The target is a LysR family transcriptional regulator from Streptococcus; the sequence shown may be only one domain of it. The structures and the outcomes described here are both computed: the ranking of each mutant rests on predicted interface scores, not on measured affinities.

Target sequence: MFTNIINLIYFIKIVICNYNLTKATARCHNSQPALSNYIKTIEFEEDITLFFRKKGRLVGLASIGERFYENAKLVISSHEQLTAF

Starting binder sequence: SFREAHEELIRLFMKVAIRIHALSQAIDRGDPAEEGRRLLGSLQRFRDEFFSLADRNPELARLVPEAVAYVRDQGELGIEAAERHIARKAAEEQ

Computed backbone of the complex, before any changes:
């Protein structure tokens, strides 16, 4: 349930795609509802808020979300030497 | 398996990172010593778990050197900052 590499990549894609889940999932096996539910599950399990929402749509990163994004990028950068996902 | 250990190491890294940030926020807000102790204990526990797993899997640790460095160095700075905060707040609360 906790974050793995694939889910960190999806998290990064949400930010890069300006919180557009359709764009973030465009070349993925995951659907938009599945990714949304994954994010809510992390937030619930870790008792944190990663994203600001407006009318149920993601609109930006909360403070912890900004740090989570930077740390996710660090881990993904360290994995460039591993084989493809 | 190697893949399972890798995923667990990343999970522990992210748990440590969350606690470092939460401690930074707690210090900035001036949170009570008790909350600081709670966050510090959690940070130390996950950091110890991270090192235990990394020590048992040195080939895995070599593939994520930046994560290892982060948990070591930012974890150490976070612990030191938390200890100073807790001591200061505990004195104020007495």
């Amino acid at each position: 349930m906790f974050t793995n590499i694939i889910n960190l990549i999806y998290f990064i894609k949400i930010v890069i795609c300006n919180y557009n889940l359709t764009k973030a999932t465009a070349r993925c096996h995951n659907s938009q509802p599945a990714l949304s539910n994954y994010i809510k599950t992390i937030e619930f399990e870790e008792d944190i808020t990663l994203f600001f929402r407006k009318k149920g749509r993601l609109v930006g990163l909360a403070s912890i979300g900004e740090r989570f994004y930077e740390n996710a990028k660090l881990v993904i950068s360290s994995h460039e030497q591993l084989t493809a996902f | 398996s190697f893949r399972e250990a890798h995923e667990e190491l990343i999970r522990l890294f992210m748990k440590v990172a969350i606690r470092i940030h939460a401690l930074s926020q707690a210090i900035d807000r001036g949170d009570p010593a008790e909350e600081g102790r709670r966050l510090l204990g959690s940070l130390q526990r996950f950091r110890d778990e991270f090192f235990s797993l990394a020590d048992r899997n040195p080939e895995l640790a070599r593939l994520v050197p930046e994560a290892v460095a982060y948990v070591r160095d930012q974890g150490e700075l976070g612990i030191e900052a938390a200890e100073r905060h807790i001591a200061r707040k505990a004195a104020e609360e007495q």

### Tyrosine at 10, glutamine at 66

The first mutant carries tyrosine in place of Ile10 and glutamine in place of Glu66. In the baseline, Ile10 sits on the binder's first helix and packs against the target's Val75. Glu66, on the fourth helix, rests on the target's Leu74 and hydrogen-bonds to its Ser78. Relative to the baseline, the pair is predicted to disfavor complex formation with the target. The model gives no reliable placement for either new side chain, so the contacts cannot say which mutation costs more. Tyrosine is much bulkier than isoleucine, and crowding near Val75 is one possible cause. The baseline stays as it was.

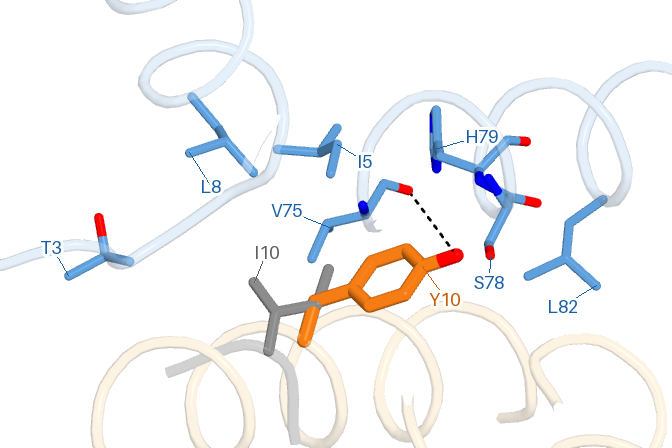
Close-up of tyrosine in place of Ile10, with the old side chain in gray, the new one in orange and target residues including Ile5, Leu8, Val75 and His79 in blue. The close-ups each come from a single predicted structure, whose polar contacts are dashed; a bond that most other predictions lack is treated as absent in the text.

### Methionine at 19

This mutant has methionine in place of Arg19, a first-helix residue that forms a salt bridge with the target's Glu46. Should methionine be adopted, the target is expected to be held more weakly. The new side chain has no dependable modelled position, but methionine carries no charge and cannot form a salt bridge with Glu46, which probably accounts for the loss. Arg19 remains in the baseline.

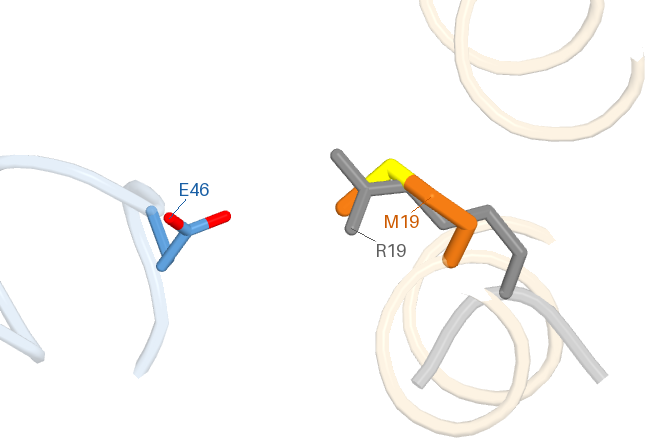
Close-up of methionine in place of Arg19, with the target's Glu46.

### Glycine at 6, lysine at 18

Here glycine replaces His6 and lysine replaces Ile18, both on the first helix. His6 packs on the target's His79 and hydrogen-bonds to it, while Ile18 packs against Glu46, Ile48 and Phe68. The binder is likely looser than the baseline, according to the prediction. Neither replacement can be placed with confidence. Glycine has no side chain with which to replace the histidine's contacts, and lysine brings a charge to a largely greasy patch; this mutant alone cannot separate the two effects. Neither mutation is kept.

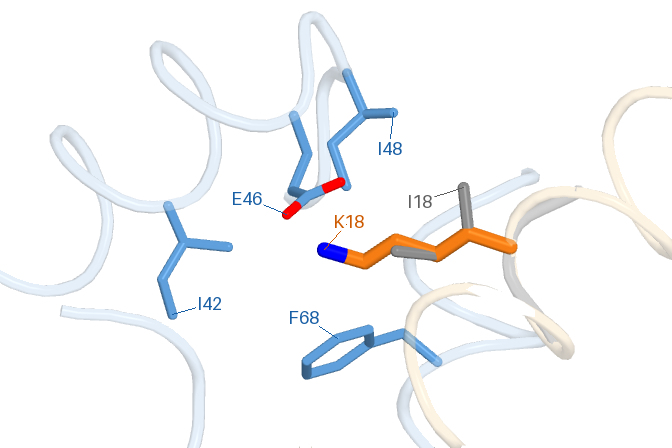
Close-up of lysine in place of Ile18, laid onto the earlier design's pose, with the target's Ile42, Glu46, Ile48 and Phe68.

### Methionine at 66

Position 66 is now changed on its own, with methionine in place of Glu66. The glutamate packs on the target's Leu74 and hydrogen-bonds to Ser78. Carrying methionine, the binder is expected to attach to the target less firmly. Its new contacts are not resolved with any certainty. A likely reason is that methionine, though able to lie against a leucine, cannot replace the glutamate's hydrogen bond. The baseline keeps Glu66.

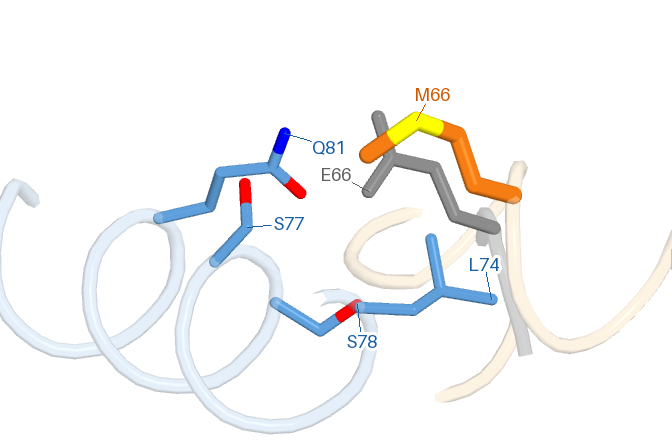
Close-up of methionine in place of Glu66, with the target's Leu74, Ser77, Ser78 and Gln81.

### Lysine at 18

This mutant tests lysine in place of Ile18 alone, leaving His6 intact. As before, the isoleucine packs against the target's Glu46, Ile48 and Phe68. Predicted binding affinity following this mutation turns out lower. The lysine's position is again uncertain. Even with Glu46 close by, a charged side chain seems a poor substitute for a greasy one beside Ile48 and Phe68. Lysine at 18 is therefore enough for a predicted loss by itself, while the effect of glycine at 6 stays unknown. Ile18 is retained.

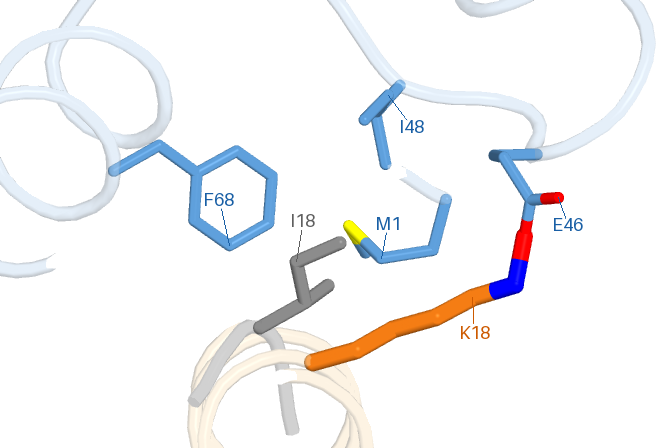
Close-up of lysine in place of Ile18, with the target's Met1, Glu46, Ile48 and Phe68.

### Leucine at 13, isoleucine at 15

Two more first-helix residues change together: leucine in place of Phe13 and isoleucine in place of Lys15. Phe13 packs on the target's Asn71, Leu74 and Val75; Lys15 packs on Phe2 and forms a salt bridge with Glu46. Modeling suggests that, with both mutations, the binder loses affinity for the target. No trustworthy contacts emerge for the new residues. Isoleucine cannot make the salt bridge, and leucine is smaller than phenylalanine and lacks its ring, but the share owed to each is undetermined. Both original residues stay.

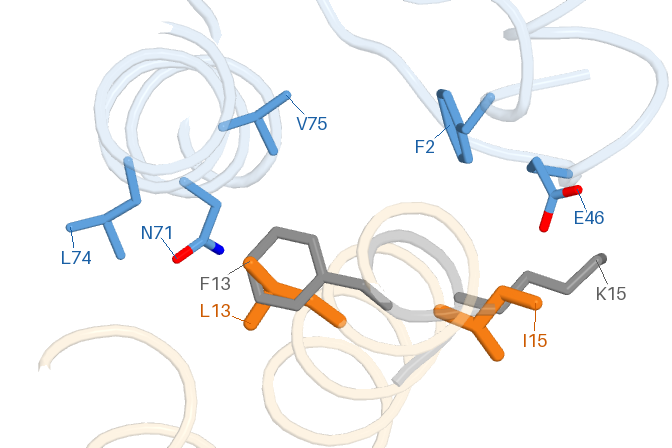
Close-up of leucine in place of Phe13 and isoleucine in place of Lys15, with the target's Phe2, Glu46, Asn71, Leu74 and Val75.

### Arginine at 15

Arginine now takes the place of Lys15, whose baseline contacts are packing on the target's Phe2 and a salt bridge with Glu46. Relative to the baseline, this mutation is predicted to leave complex formation with the target about unaffected. Arg15 keeps the salt bridge but not the packing on Phe2. Elsewhere, the binder's own Phe2 gains a contact with the target's Leu82, while the hydrogen bonds from His6 to His79 and from Glu66 to Ser78 disappear. The preserved positive charge probably matters most here. Lysine stays in the baseline.

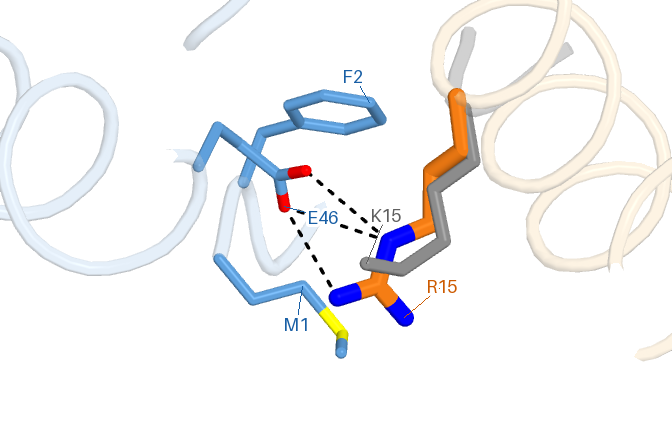
Close-up of arginine in place of Lys15, with the target's Met1, Phe2 and Glu46.

### Aspartate at 17

This mutant puts aspartate in place of Ala17, a small first-helix residue that packs on the target's Asn71. Should aspartate be adopted, the target is expected to be held more weakly. The modelled interface around it is too uncertain to read contacts from. Aspartate is both larger and charged, so it may simply fit poorly where a small, neutral side chain sat. Ala17 remains.

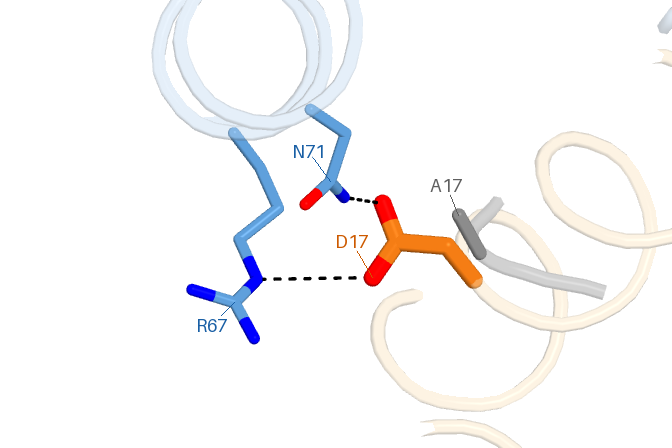
Close-up of aspartate in place of Ala17, with the target's Arg67 and Asn71.

### Aspartate at 7

Aspartate replaces Glu7, which lies near the start of the first helix and packs on the target's Asn4. The binder is likely about on par with the baseline, by prediction. Asp7 still packs on Asn4, although the hydrogen bond between the binder's His6 and the target's His79 is lost. Aspartate has the same charge as glutamate and is only slightly shorter, which plausibly explains the small effect. The baseline keeps glutamate.

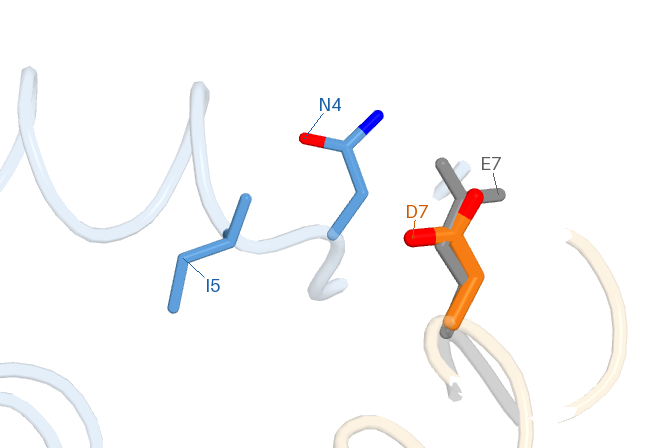
Close-up of aspartate in place of Glu7, with the target's Asn4 and Ile5.

### Asparagine at 21, glutamate at 25

This mutant combines asparagine in place of His21 with glutamate in place of Gln25, both further along the first helix. His21 packs on the target's Ile64 and Arg67; Gln25 makes only slight contact with Ser63 and Ile64. Carrying both, the binder is expected to attach to the target more firmly. Asn21 still packs on Arg67 and adds a hydrogen bond to Asn71, and Glu25 now packs on Ile64, while Glu7 gives up its contact with Asn4. The new hydrogen bond may help, though the gain belongs to the pair for now. Both mutations enter the baseline.

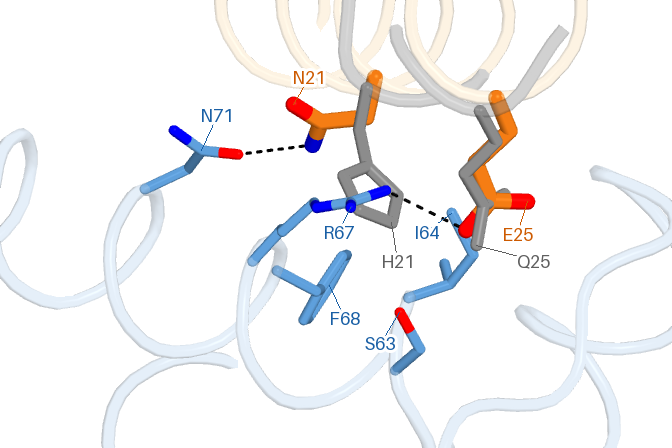
Close-up of asparagine in place of His21 and glutamate in place of Gln25, with the target's Ser63, Ile64, Arg67, Phe68 and Asn71.

### Phenylalanine at 66

On the updated baseline, phenylalanine replaces Glu66, which still packs on the target's Leu74 and hydrogen-bonds to Ser78. Predicted binding affinity following this mutation turns out far lower. The aromatic side chain has no settled modelled position. It is bulky and cannot reproduce the glutamate's hydrogen bond, a likely double handicap. Glu66 stays.

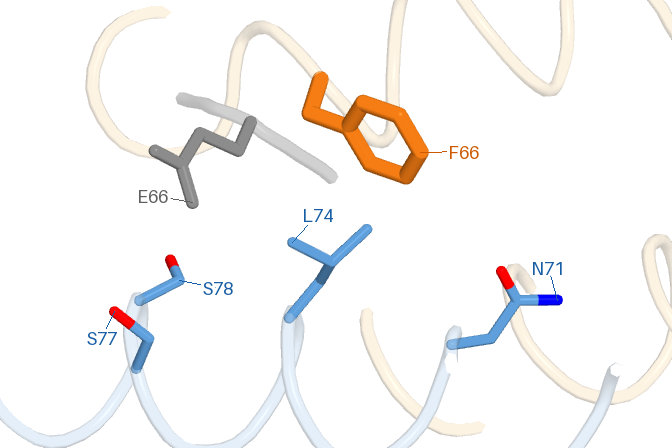
Close-up of phenylalanine in place of Glu66, with the target's Asn71, Leu74, Ser77 and Ser78.

### Arginine at 25, valine at 66

Arginine takes the place of Glu25 and valine that of Glu66. In the baseline, Glu25 packs on the target's Ile64, and Glu66 packs on Leu74 and hydrogen-bonds to Ser78. Modeling suggests that, with both mutations, the binder loses a great deal of affinity for the target. Neither new side chain has a clear set of contacts. Arginine reverses the charge at 25 and valine removes it at 66, but the damage cannot be divided between them. The baseline is unchanged.

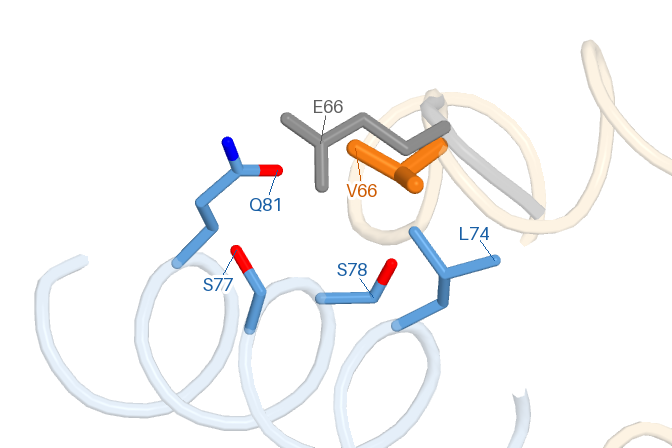
Close-up of valine in place of Glu66, with the target's Leu74, Ser77, Ser78 and Gln81.

### Glutamine at 25

This mutant returns position 25 to glutamine, in place of Glu25, and leaves Asn21 in place. The glutamate packs on the target's Ile64. Relative to the baseline, the mutation is predicted to leave complex formation with the target about unaffected. Gln25 packs on Ile64 too, so the charge seems to matter little here. It follows that Asn21 without Glu25 is predicted to do about as well as the pair. Glutamate is kept.

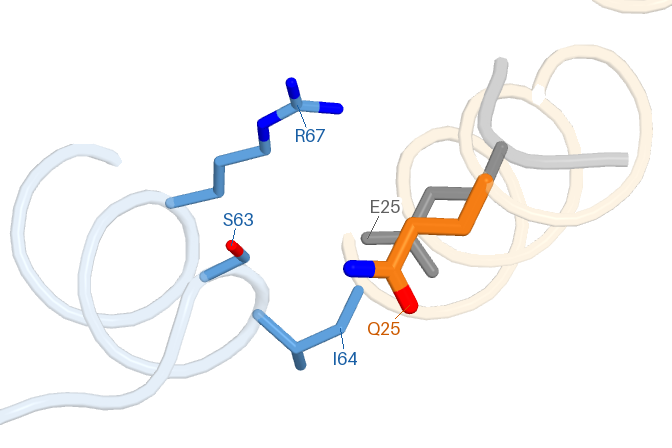
Close-up of glutamine in place of Glu25, with the target's Ser63, Ile64 and Arg67.

### Valine at 10

Valine replaces Ile10, which in the current baseline packs on the target's Ile5 and Val75. Should valine be adopted, the target is expected to be held far more tightly. Val10 keeps both contacts. Nearby, His6 now packs on Ile5, and Glu7 packs on Asn4 and hydrogen-bonds through its side chain to the backbone of Ile5. Perhaps the slightly smaller side chain lets these neighbors settle closer to the target. Valine joins the baseline.

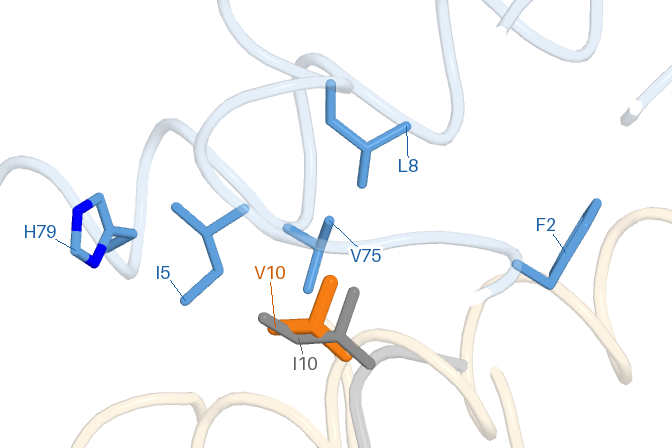
Close-up of valine in place of Ile10, with the target's Phe2, Ile5, Leu8, Val75 and His79.

### Leucine at 67

Leucine takes the place of Ala67, a fourth-helix residue that packs on the target's Val75. The binder is likely about on par with the baseline, by prediction. Leu67 reaches Leu74, Val75 and Ser78, and Glu25 gains a hydrogen bond to Ser63. Against that, His6 loses its packing on Ile5, and Glu7 loses both its packing on Asn4 and its hydrogen bond to the Ile5 backbone. Gains from the larger side chain may be offset by these losses. Alanine remains.

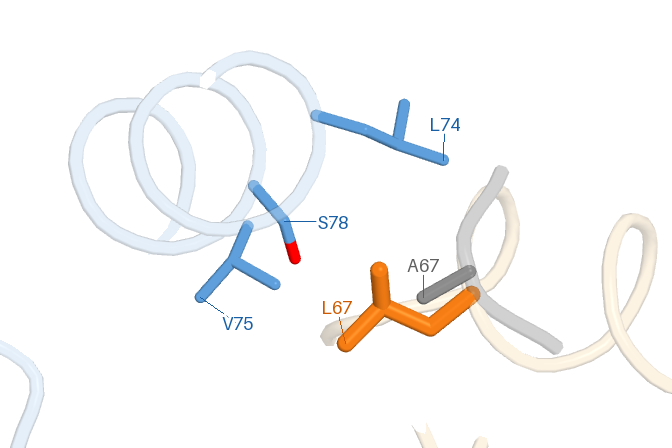
Close-up of leucine in place of Ala67, with the target's Leu74, Val75 and Ser78.

### Valine at 22

Valine replaces Ala22, a first-helix residue with no steady contact to the target. Carrying valine, the binder is expected to attach to the target more firmly. Val22 only grazes Ile48 and Ile64. Glu25 gains a hydrogen bond to Ser63 but loses a salt bridge with Arg67, and Glu7 loses its packing on Asn4. A little extra greasy surface may help, but these mixed changes do not really explain the gain. Valine is carried forward.

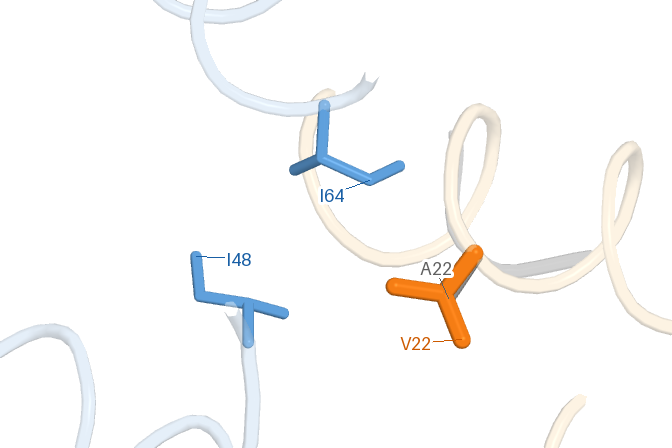
Close-up of valine in place of Ala22, with the target's Ile48 and Ile64.

### The final design

The best design overall is this last mutant, which differs from the start by valine at 10, asparagine at 21, valine at 22 and glutamate at 25. It is predicted to bind far better than the starting design.

Final binder sequence: SFREAHEELVRLFMKVAIRINVLSEAIDRGDPAEEGRRLLGSLQRFRDEFFSLADRNPELARLVPEAVAYVRDQGELGIEAAERHIARKAAEEQ

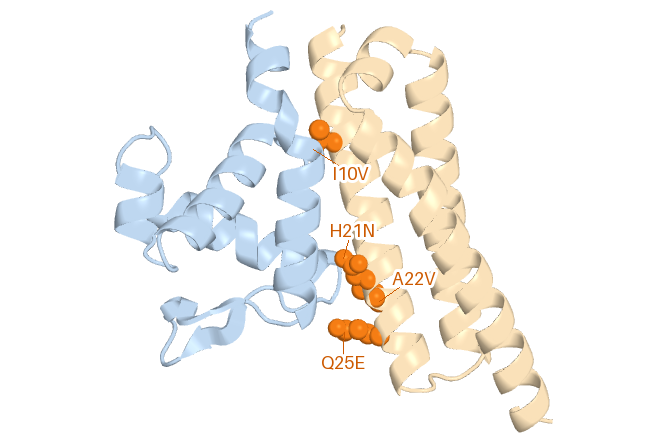
The whole final complex, with the target in pale blue, the binder in pale orange and the side chains that differ from the start as orange spheres.

### What this target wants from a binder

The predictions favor a first helix that offers the target greasy and charged side chains in the right places. At position 10, a modest greasy residue suits Ile5 and Val75: valine is predicted to be far better than isoleucine, while tyrosine fared worse, though only alongside a change at 66. Ile18 should stay greasy against Ile48 and Phe68, since lysine alone is predicted to weaken binding.

Glu46 calls for positive charge. Arg19 is worth keeping, and position 15 accepts lysine or arginine; isoleucine there was tried only together with leucine at 13, so neither change can be blamed separately. Position 17 favors small alanine over aspartate. At 21, asparagine is preferred to histidine and hydrogen-bonds to Asn71. Valine at 22 is favored for reasons the contacts leave unclear.

Position 66 is the one to leave alone. Methionine and phenylalanine are each predicted to hurt, the latter badly, and glutamine and valine appeared only in losing pairs. The hydrogen bond to Ser78 cannot be the whole reason, because the final model lacks it and Glu66 there simply packs on Leu74.

Some positions are forgiving: glutamate or aspartate at 7, glutamate or glutamine at 25, and alanine or leucine at 67 are predicted to perform about equally. Phe13, Met14, Leu63 and Tyr70 also touch the target in the final model, but none was tested alone, so their importance remains open. What to avoid is charge in the greasy patch at 18, loss of charge at 19, and any casual replacement of Glu66.